The target is a DUF2470 domain-containing protein from Actinomycetes, and the sequence used here may be a single domain of it. The binding site is mostly helical, with acidic and basic side chains set among histidines and small hydrophobic residues. Each shift in binding described here is a computed prediction with no measurement behind it, and the structures are models too.

Target sequence: MEQEPFTPDVVEAIARHMNDDHAEDSVLIVRALGGQPEATAAVLTGLDADGVDFSVEVEGRTVPVRIPWSRRLTERSQVRVEVVRMYDEARKALGLPPREQNRSH

Starting minibinder: PAAPVPADSPEARALRRRLAALKRVQGFYEDQLDRIGEPREQRRGTPAQRRRRERVFRFLDRQFEEVERQIFAVRRRLA

Backbone model:
């Protein structure tokens, strides 16, 4: 029996926060880690213990993208940590300067 | 769970003000969490200093998640 650590309400709250306040971070993540280098938009549509799902706009099309977490997650705080890690990796892969610790995006 | 309020009501206006305030508070906690970073990935300092950073991180994380829950509840009231 697979344990799902996140309720639908928690997943919705995370998605709204990311899409309302961090949409540009999601674009960089799907470009660098999601195999969509030409992405112009990315909407977080869901997540579970094993990964995150985006709906990505690229070249006039909408494509689904799933990116696995670095490990299986068991609590909400790990999602935020993993998203920050993915953002940092995406910036590095794209040749951008490291993010500032005081939230410069 | 409380039912949505009428869109042009005094209650809805109050909830929108609360939502804006909660989003600012969430941003504050998010900025602090980003500034501290994940304690388990940081090994600098004495054991006491590391334990203090872990306590601060867990406190901020709990506050962030609580504000997140309150934002979700307010959004449902505004439907």
């Amino acid at each position: 029996m697979e344990q799902e650590p996140f309720t639908p309400d928690v997943v919705e709250a995370i998605a709204r926060h990311m899409n309302d306040d961090h949409a540009e971070d999601s674009v960089l993540i799907v470009r660098a880690l999601g195999g969509q280098p030409e992405a112009t938009a990315a909407v977080l549509t869901g997540l579970d213990a094993d990964g995150v799902d985006f709906s990505v706009e690229v070249e006039g099309r909408t494509v689904p993208v799933r990116i696995p977490w670095s490990r299986r997650l068991t609590e909400r705080s790990q999602v935020r940590v993993e998203v920050v890690r993915m953002y940092d990796e995406a910036r590095k892969a794209l040749g951008l300067p490291p993010r500032e610790q005081n939230r410069s995006h | 769970p409380a039912a949505p309020v009428p869109a042009d009501s005094p209650e809805a206006r109050a909830l929108r003000r609360r939502l804006a305030a909660l989003k600012r508070v969430q941003g504050f906690y998010e900025d602090q969490l980003d500034r501290i970073g994940e304690p388990r990935e940081q090994r600098r300092g004495t054991p006491a200093q590391r334990r203090r950073r872990e306590r601060v991180f867990r406190f901020l994380d709990r506050q962030f998640e609580e504000v997140e829950r309150q934002i979700f509840a307010v959004r449902r009231r505004l439907a």

The 79-residue binder has two helices joined by a loop. Its first helix meets the target's His17, His22 and Arg80, and the loop reaches Val81. Its second helix runs from the target's Glu75, Arg76 and Ser77 to Ala13, Arg16 and Asp20. A script chooses the mutations, always in the binder, and each design is compared with its parent, the best design so far.

The first design is Gln49→Glu/Phe72→Glu/Arg75→Tyr. Gln49 has no steady contact, Phe72 rests on the target's Asp9, Glu12 and Ala13, and Arg75 pairs with the target's Asp20 while lying against the like-charged Arg16. The design comes out ahead in the prediction and becomes the parent. Glu72 forms a salt bridge with Arg16, despite sitting near Glu12, and Tyr75 packs on Arg16 and hydrogen-bonds to Asp20. Giving that arginine an acidic partner and removing its positive neighbor plausibly helps. Glu49 stays off the interface, while the binder's Asp34 gains a salt bridge to the target's Arg80.

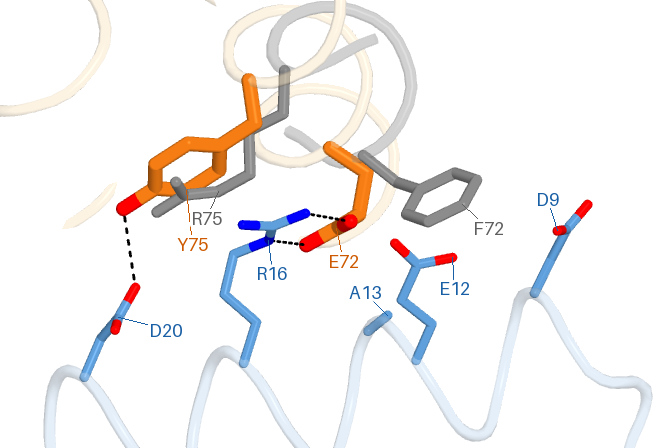
Phe72→Glu/Arg75→Tyr near Glu12, Arg16 and Asp20, with old side chains in gray, new ones in orange and target residues in blue. The close-ups each come from a single predicted structure, whose polar contacts are dashed; the text goes by what most predictions agree on, which may be fewer bonds.

Next comes Lys23→Asn/Arg40→Met/Arg44→His. In the parent, Lys23 pairs with the target's Asp21 and Arg40 with its Glu75, while Arg44 has no regular partner. Predicted affinity is far lower, and the model cannot place the binder with confidence. Neutral replacements cannot keep those salt bridges, which may be the cause.

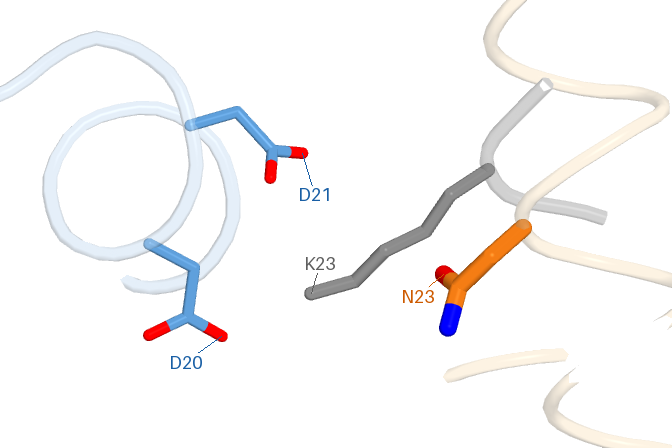
Lys23→Asn beside the target's Asp20 and Asp21.

In Ala14→Arg/Gln26→Arg/Gly27→Ala, only Gln26 starts with a steady contact, a hydrogen bond to the target's His17. The set is predicted to strengthen binding and is carried forward. Arg26 keeps that bond, packs on His17 and adds a salt bridge to the target's Asp21, which suits a long, positive side chain. Arg14 and Ala27 make no lasting contact, though alanine may steady the helix better than glycine.

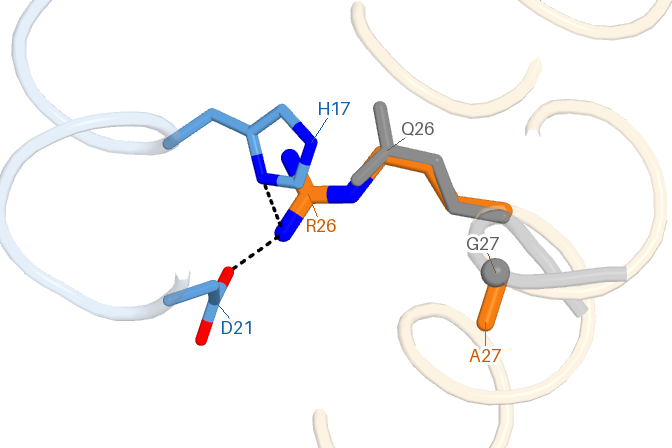
Gln26→Arg/Gly27→Ala with the target's His17 and Asp21.

Arg26→Gln/Glu72→Tyr/Tyr75→Phe changes the binder's partner for the target's Asp21, along with both residues lying on the target's Arg16. This design is expected to be a weaker binder, so the parent stays. Gln26 still holds His17, Phe75 still packs on Arg16, and Tyr72 lies across Asp9, Glu12 and Ala13, hydrogen-bonding to Glu12. Those contacts apparently do not make up for the salt bridges lost at positions 26 and 72.

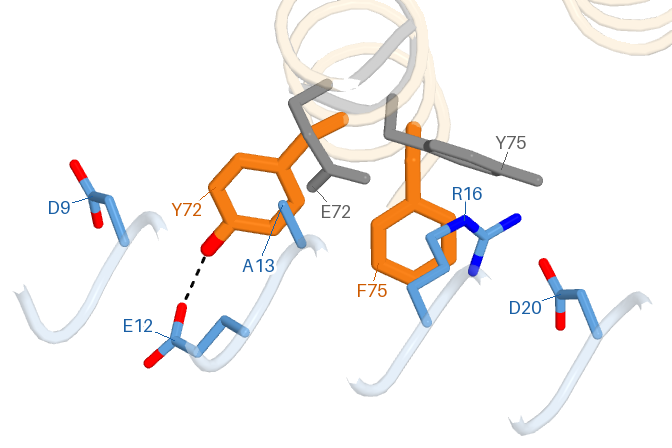
Glu72→Tyr/Tyr75→Phe among the target's Asp9, Glu12, Ala13, Arg16 and Asp20.

Arg40→Leu/Glu72→Tyr replaces the residues that pair with the target's Glu75 and Arg16. It falls far behind in the prediction. Leu40 finds no stable contact, and Tyr72 touches only the target's Asp9. Losing charge pairs at widely separated parts of the site probably loosens the whole interface.

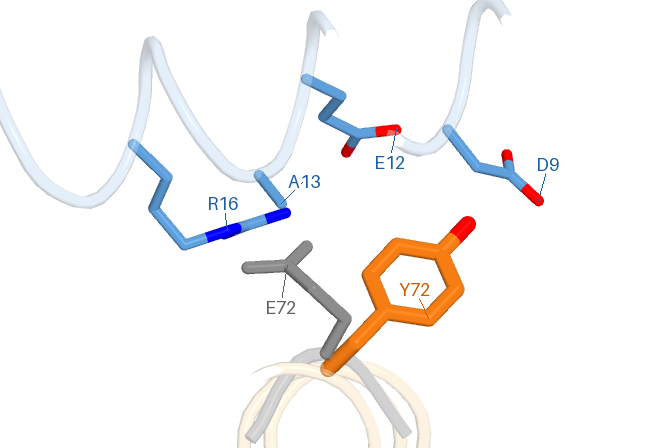
Glu72→Tyr with the target's Asp9, Glu12, Ala13 and Arg16.

The following design is Ile36→Leu/Glu65→Ile/Glu68→Lys. Ile36 has no steady contact, Glu65 leans on the target's Arg76, and Glu68 forms a salt bridge with that arginine while packing on the target's Ala13. The combination is computed to be strongly unfavorable, with no reliable bound structure. A likely contributor is Lys68, which puts a positive charge where Arg76 had an acidic partner.

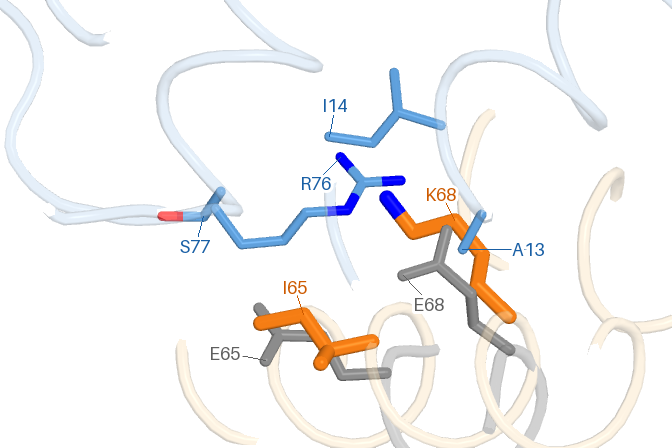
Glu65→Ile/Glu68→Lys near the target's Ala13, Arg76 and Ser77, with the variant overlaid on the parent's pose.

Ile36→Phe/Glu65→Lys/Glu68→Asp revisits the same positions, including both glutamates against the target's Arg76. Predicted affinity is much lower. Phe36 makes no steady contact, Lys65 packs on Arg76, and Asp68 keeps the salt bridge but no longer rests on Ala13. Aspartate may be too short to do both jobs, although this small change in contacts hardly explains so large a drop.

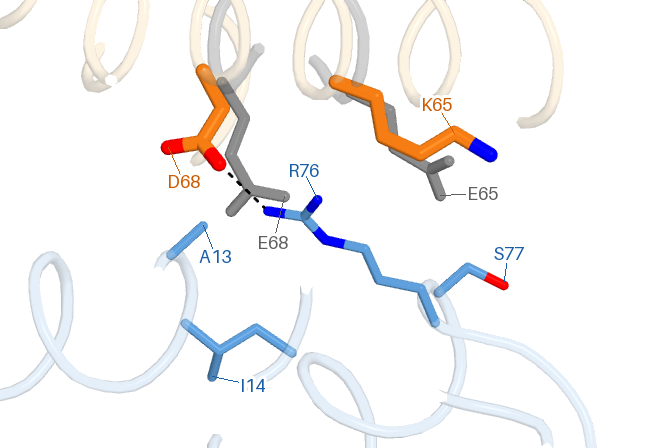
Glu65→Lys/Glu68→Asp beside the target's Ala13, Ile14, Arg76 and Ser77.

With Ile71→Val/Glu72→Tyr/Tyr75→Ala, the mutations fall on an isoleucine without steady contacts and on the pair that engages the target's Arg16. They are predicted to weaken binding sharply. Tyr72 hydrogen-bonds to the target's Glu12, Ala75 still touches Arg16, and Val71 remains uninvolved. Arg16 loses its salt bridge and has a methyl group in place of an aromatic ring beside it, which seems the likeliest cost.

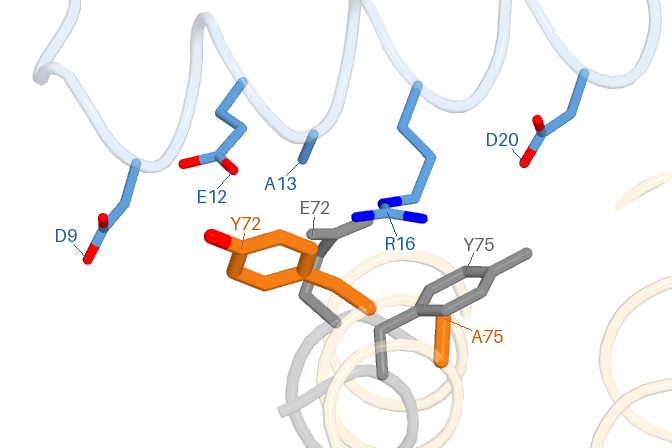
Glu72→Tyr/Tyr75→Ala around the target's Glu12, Arg16 and Asp20.

Phe57→Tyr/Asp61→Leu centers on the target's Ser77, which Phe57 packs against and Asp61 only grazes. The result is expected to be a much weaker binder. Leu61 now packs on Ser77, but Tyr57 loses contact, and the binder's Glu65 and Glu68 no longer pack on the target's Arg76 and Ala13, respectively. The second helix may sit less well with a hydrophobic group in this polar spot.

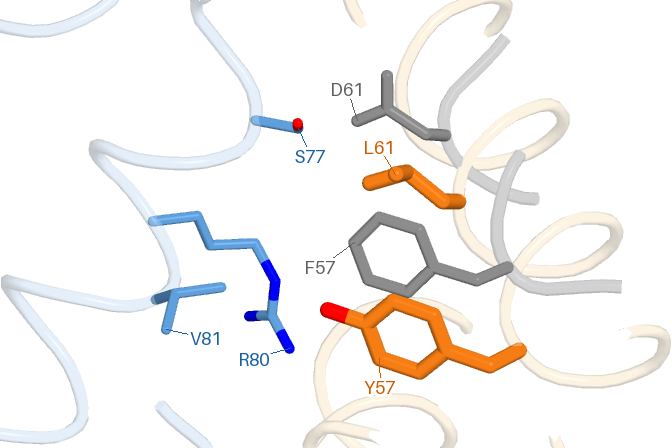
Phe57→Tyr/Asp61→Leu with the target's Ser77, Arg80 and Val81.

Glu30→Asp/Asp61→Glu shortens one acid and lengthens another. Glu30 hydrogen-bonds to the target's His17 and His22, and Asp61 has just its light touch on the target's Ser77. The pair is computed to be favorable and makes the new parent. Asp30 keeps both hydrogen bonds, packs on His17 and gains a salt bridge to the target's Arg80, while Glu61 still only brushes Ser77. The binder's Lys23 and Arg26 also pick up the target's Asp20, though Arg26 loses its hydrogen bond to His17. The shorter acid seems to fit well between the histidines and arginine, but neither mutation is tested alone.

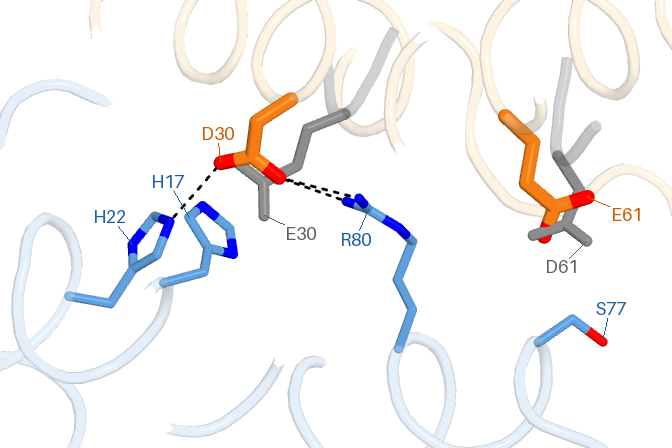
Glu30→Asp/Asp61→Glu with the target's His17, His22, Ser77 and Arg80.

Lys23→Asn/Arg26→His/Leu33→Lys alters the first helix. Lys23 pairs with the target's Asp20, Arg26 pairs with both Asp20 and Asp21, and Leu33 packs on the target's Arg80. The design comes out far behind in the prediction, and its placement on the target is uncertain. Removing positive charge from the acidic patch and adding it beside Arg80 could both contribute.

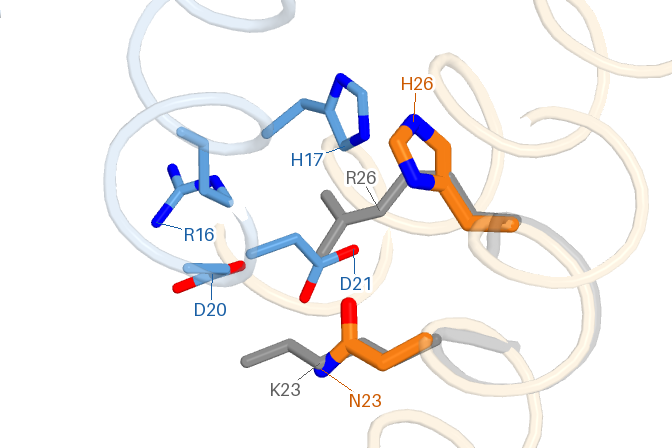
Lys23→Asn/Arg26→His near the target's His17, Asp20 and Asp21, with the variant superimposed on the parent's pose.

In Leu33→Trp/Glu41→Leu/Glu61→Asn, the original residues touch the target's Arg80, Val81 and, lightly, Ser77. Predicted affinity is substantially lower. Trp33 stays on Arg80, Asn61 skims Ser77 and Arg80, and Leu41 spreads over Val81, Val84 and Arg85. Meanwhile the binder's Arg40 loses the target's Glu75, and packing on the target's His17 and Ala13 thins. The added hydrophobic contact may come at the price of a poorer fit elsewhere.

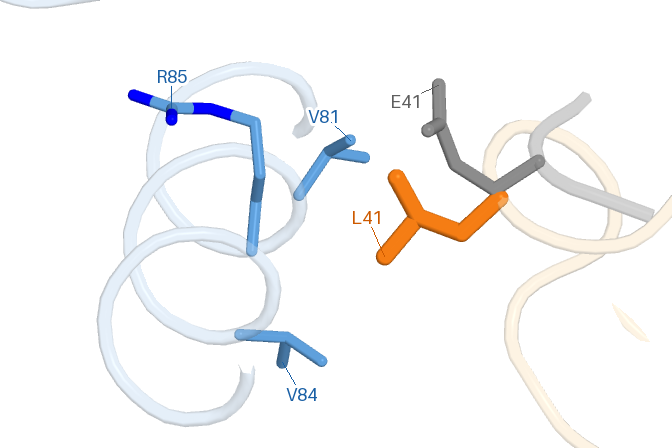
Glu41→Leu against the target's Val81, Val84 and Arg85, with the parent overlaid on the new pose.

Arg26→Gln/Ile71→Ala/Tyr75→Phe involves the arginine that bridges the target's Asp20 and Asp21, an isoleucine just reaching the target's Arg16, and the tyrosine packed on Arg16. It is predicted to weaken binding greatly, and no dependable complex emerges. Glutamine cannot replace arginine's charge, and the smaller Ala71 might also weaken the binder's own packing.

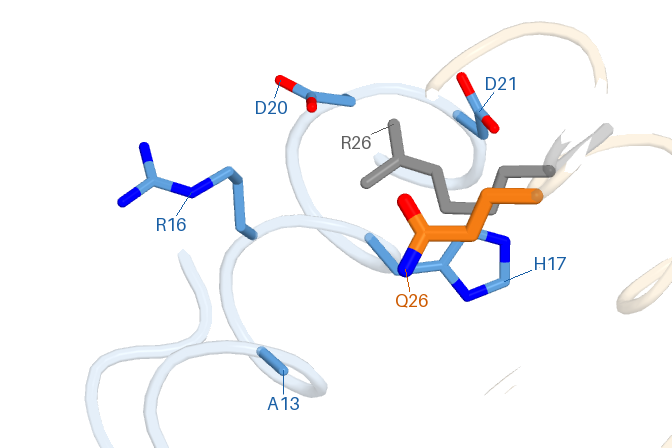
Arg26→Gln near the target's His17, Asp20 and Asp21, with the variant placed on the parent's pose.

Then comes Glu41→Arg/Arg58→His/Glu72→Phe. Glu41 rests on the target's Val81, Arg58 brushes its Ser77, and Glu72 pairs with its Arg16. This set is computed to be highly unfavorable, leaving the binding geometry unresolved. Removing the acid at position 72 is a reasonable suspect, given the earlier results with tyrosine there.

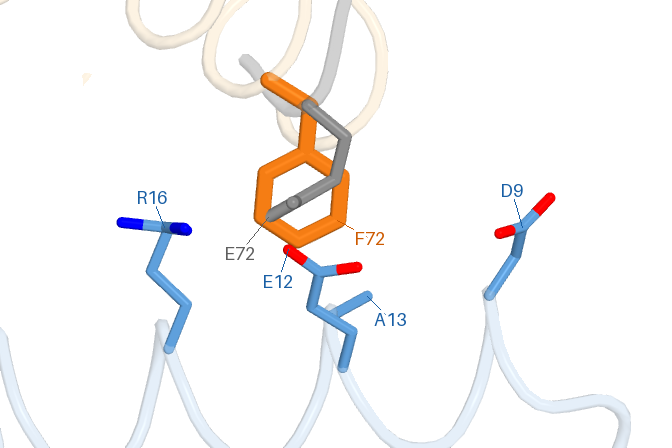
Glu72→Phe beside the target's Asp9, Glu12, Ala13 and Arg16.

Lys23→Met/Arg58→Lys/Glu72→Pro replaces the salt-bridge partners of the target's Asp20 and Arg16, plus the arginine at the edge of its Ser77. The design is expected to be a far weaker binder, and the model settles on no convincing arrangement. Besides the missing charges, a proline probably disturbs the second helix.

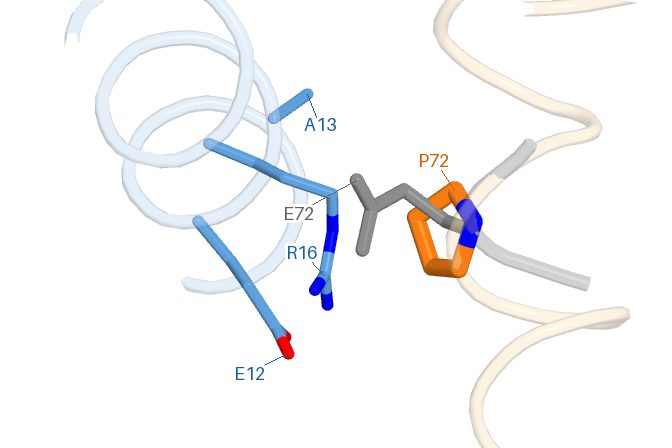
Glu72→Pro near the target's Glu12, Ala13 and Arg16, with the variant set on the parent's pose.

In Arg43→Pro/Glu65→Arg/Ile71→Val, Arg43 is a loop residue with no steady contact, Glu65 packs on the target's Arg76, and Ile71 grazes its Arg16. Predicted affinity is higher, and this design takes over as parent. Arg65 packs on Arg76 despite their shared charge and hydrogen-bonds to the target's Ser77, as does the binder's Glu61. The binder's Tyr75 regains its hydrogen bond to the target's Asp20, and its Arg35 reaches the target's Asn102. The added hydrogen bonds may outweigh the repulsion. Pro43 and Val71 make no steady contact, though proline could help by stiffening the loop.

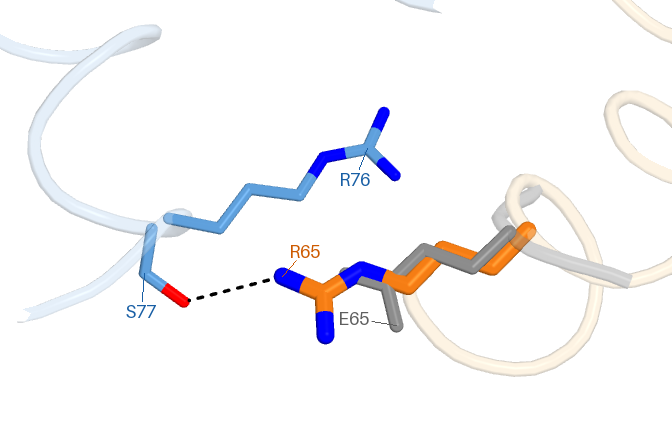
Glu65→Arg with the target's Arg76 and Ser77.

Arg26→Leu/Arg35→Leu/Arg40→Ile exchanges arginines for hydrophobic residues. Arg26 packs on the target's His17 and pairs with Asp20 and Asp21, Arg35 touches the target's Asn102, and Arg40 pairs with its Glu75. The design lands well behind in the prediction, without a trustworthy bound position. Those target acids presumably gain little from side chains that offer neither charge nor hydrogen bonds.

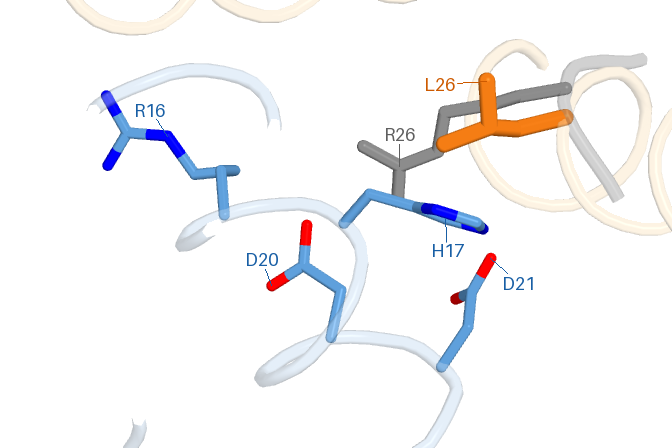
Arg26→Leu near the target's His17, Asp20 and Asp21, with the variant aligned to the parent's pose.

Ala27→Val/Leu33→Lys/Asp34→Pro changes an alanine that just meets the target's Asp21, a leucine packed on the target's Arg80, and an aspartate paired with that arginine. The change is computed to be very unfavorable, and the binder cannot be placed reliably. Lysine likely repels Arg80, while proline removes a salt bridge and may distort the first helix.

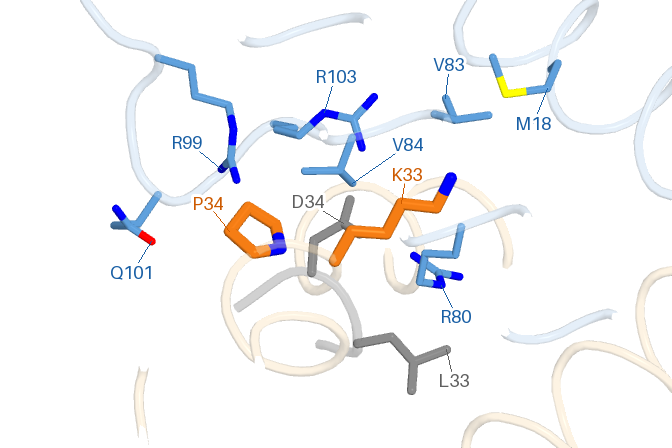
Leu33→Lys/Asp34→Pro near the target's Arg80, Val83 and Val84, with the variant overlaid on the parent's pose.

The best design overall is the one made by Arg43→Pro/Glu65→Arg/Ile71→Val. It also inherits Gln49→Glu/Phe72→Glu/Arg75→Tyr, Ala14→Arg/Gln26→Arg/Gly27→Ala and Glu30→Asp/Asp61→Glu. Its predicted affinity is far higher than that of the starting binder, and its interface is modelled with confidence.

Final sequence: PAAPVPADSPEARRLRRRLAALKRVRAFYDDQLDRIGEPREQPRGTPAERRRRERVFRFLERQFREVERQVEAVYRRLA

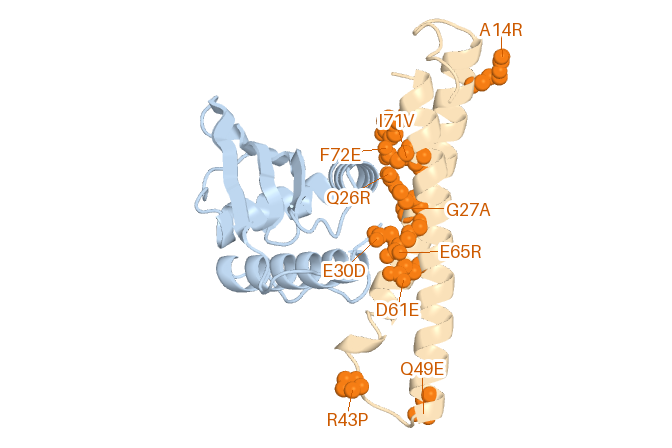
The final complex, with the target in pale blue, the binder in pale orange and side chains that differ from the start as orange spheres.

Since the mutations always came in groups, single-position lessons remain inferences, but the predictions favor a binder that answers this target's charges patch by patch. On the first helix, that means Lys23 and Arg26 facing the target's Asp20 and Asp21, with Arg26 also lying on His17. Asp30 fits among the target's His17, His22 and Arg80, and Asp34 and the hydrophobic Leu33 help enclose that arginine. In the loop, Arg40 supplies a positive partner for the target's Glu75, while Glu38 and Glu41 rest on its Val81.

On the second helix, the predictions favor Glu68 spanning the target's Ala13 and Arg76, Glu72 pairing with its Arg16, and Tyr75 offering a ring to Arg16 and a hydroxyl to Asp20. Phe64 covers the target's His17, and the long, polar Glu61 and Arg65 reach its Ser77. They disfavor designs that trade salt bridges for hydrophobic or aromatic packing, put lysine at binder positions 33, 65 or 68, or introduce proline into the helices at the interface.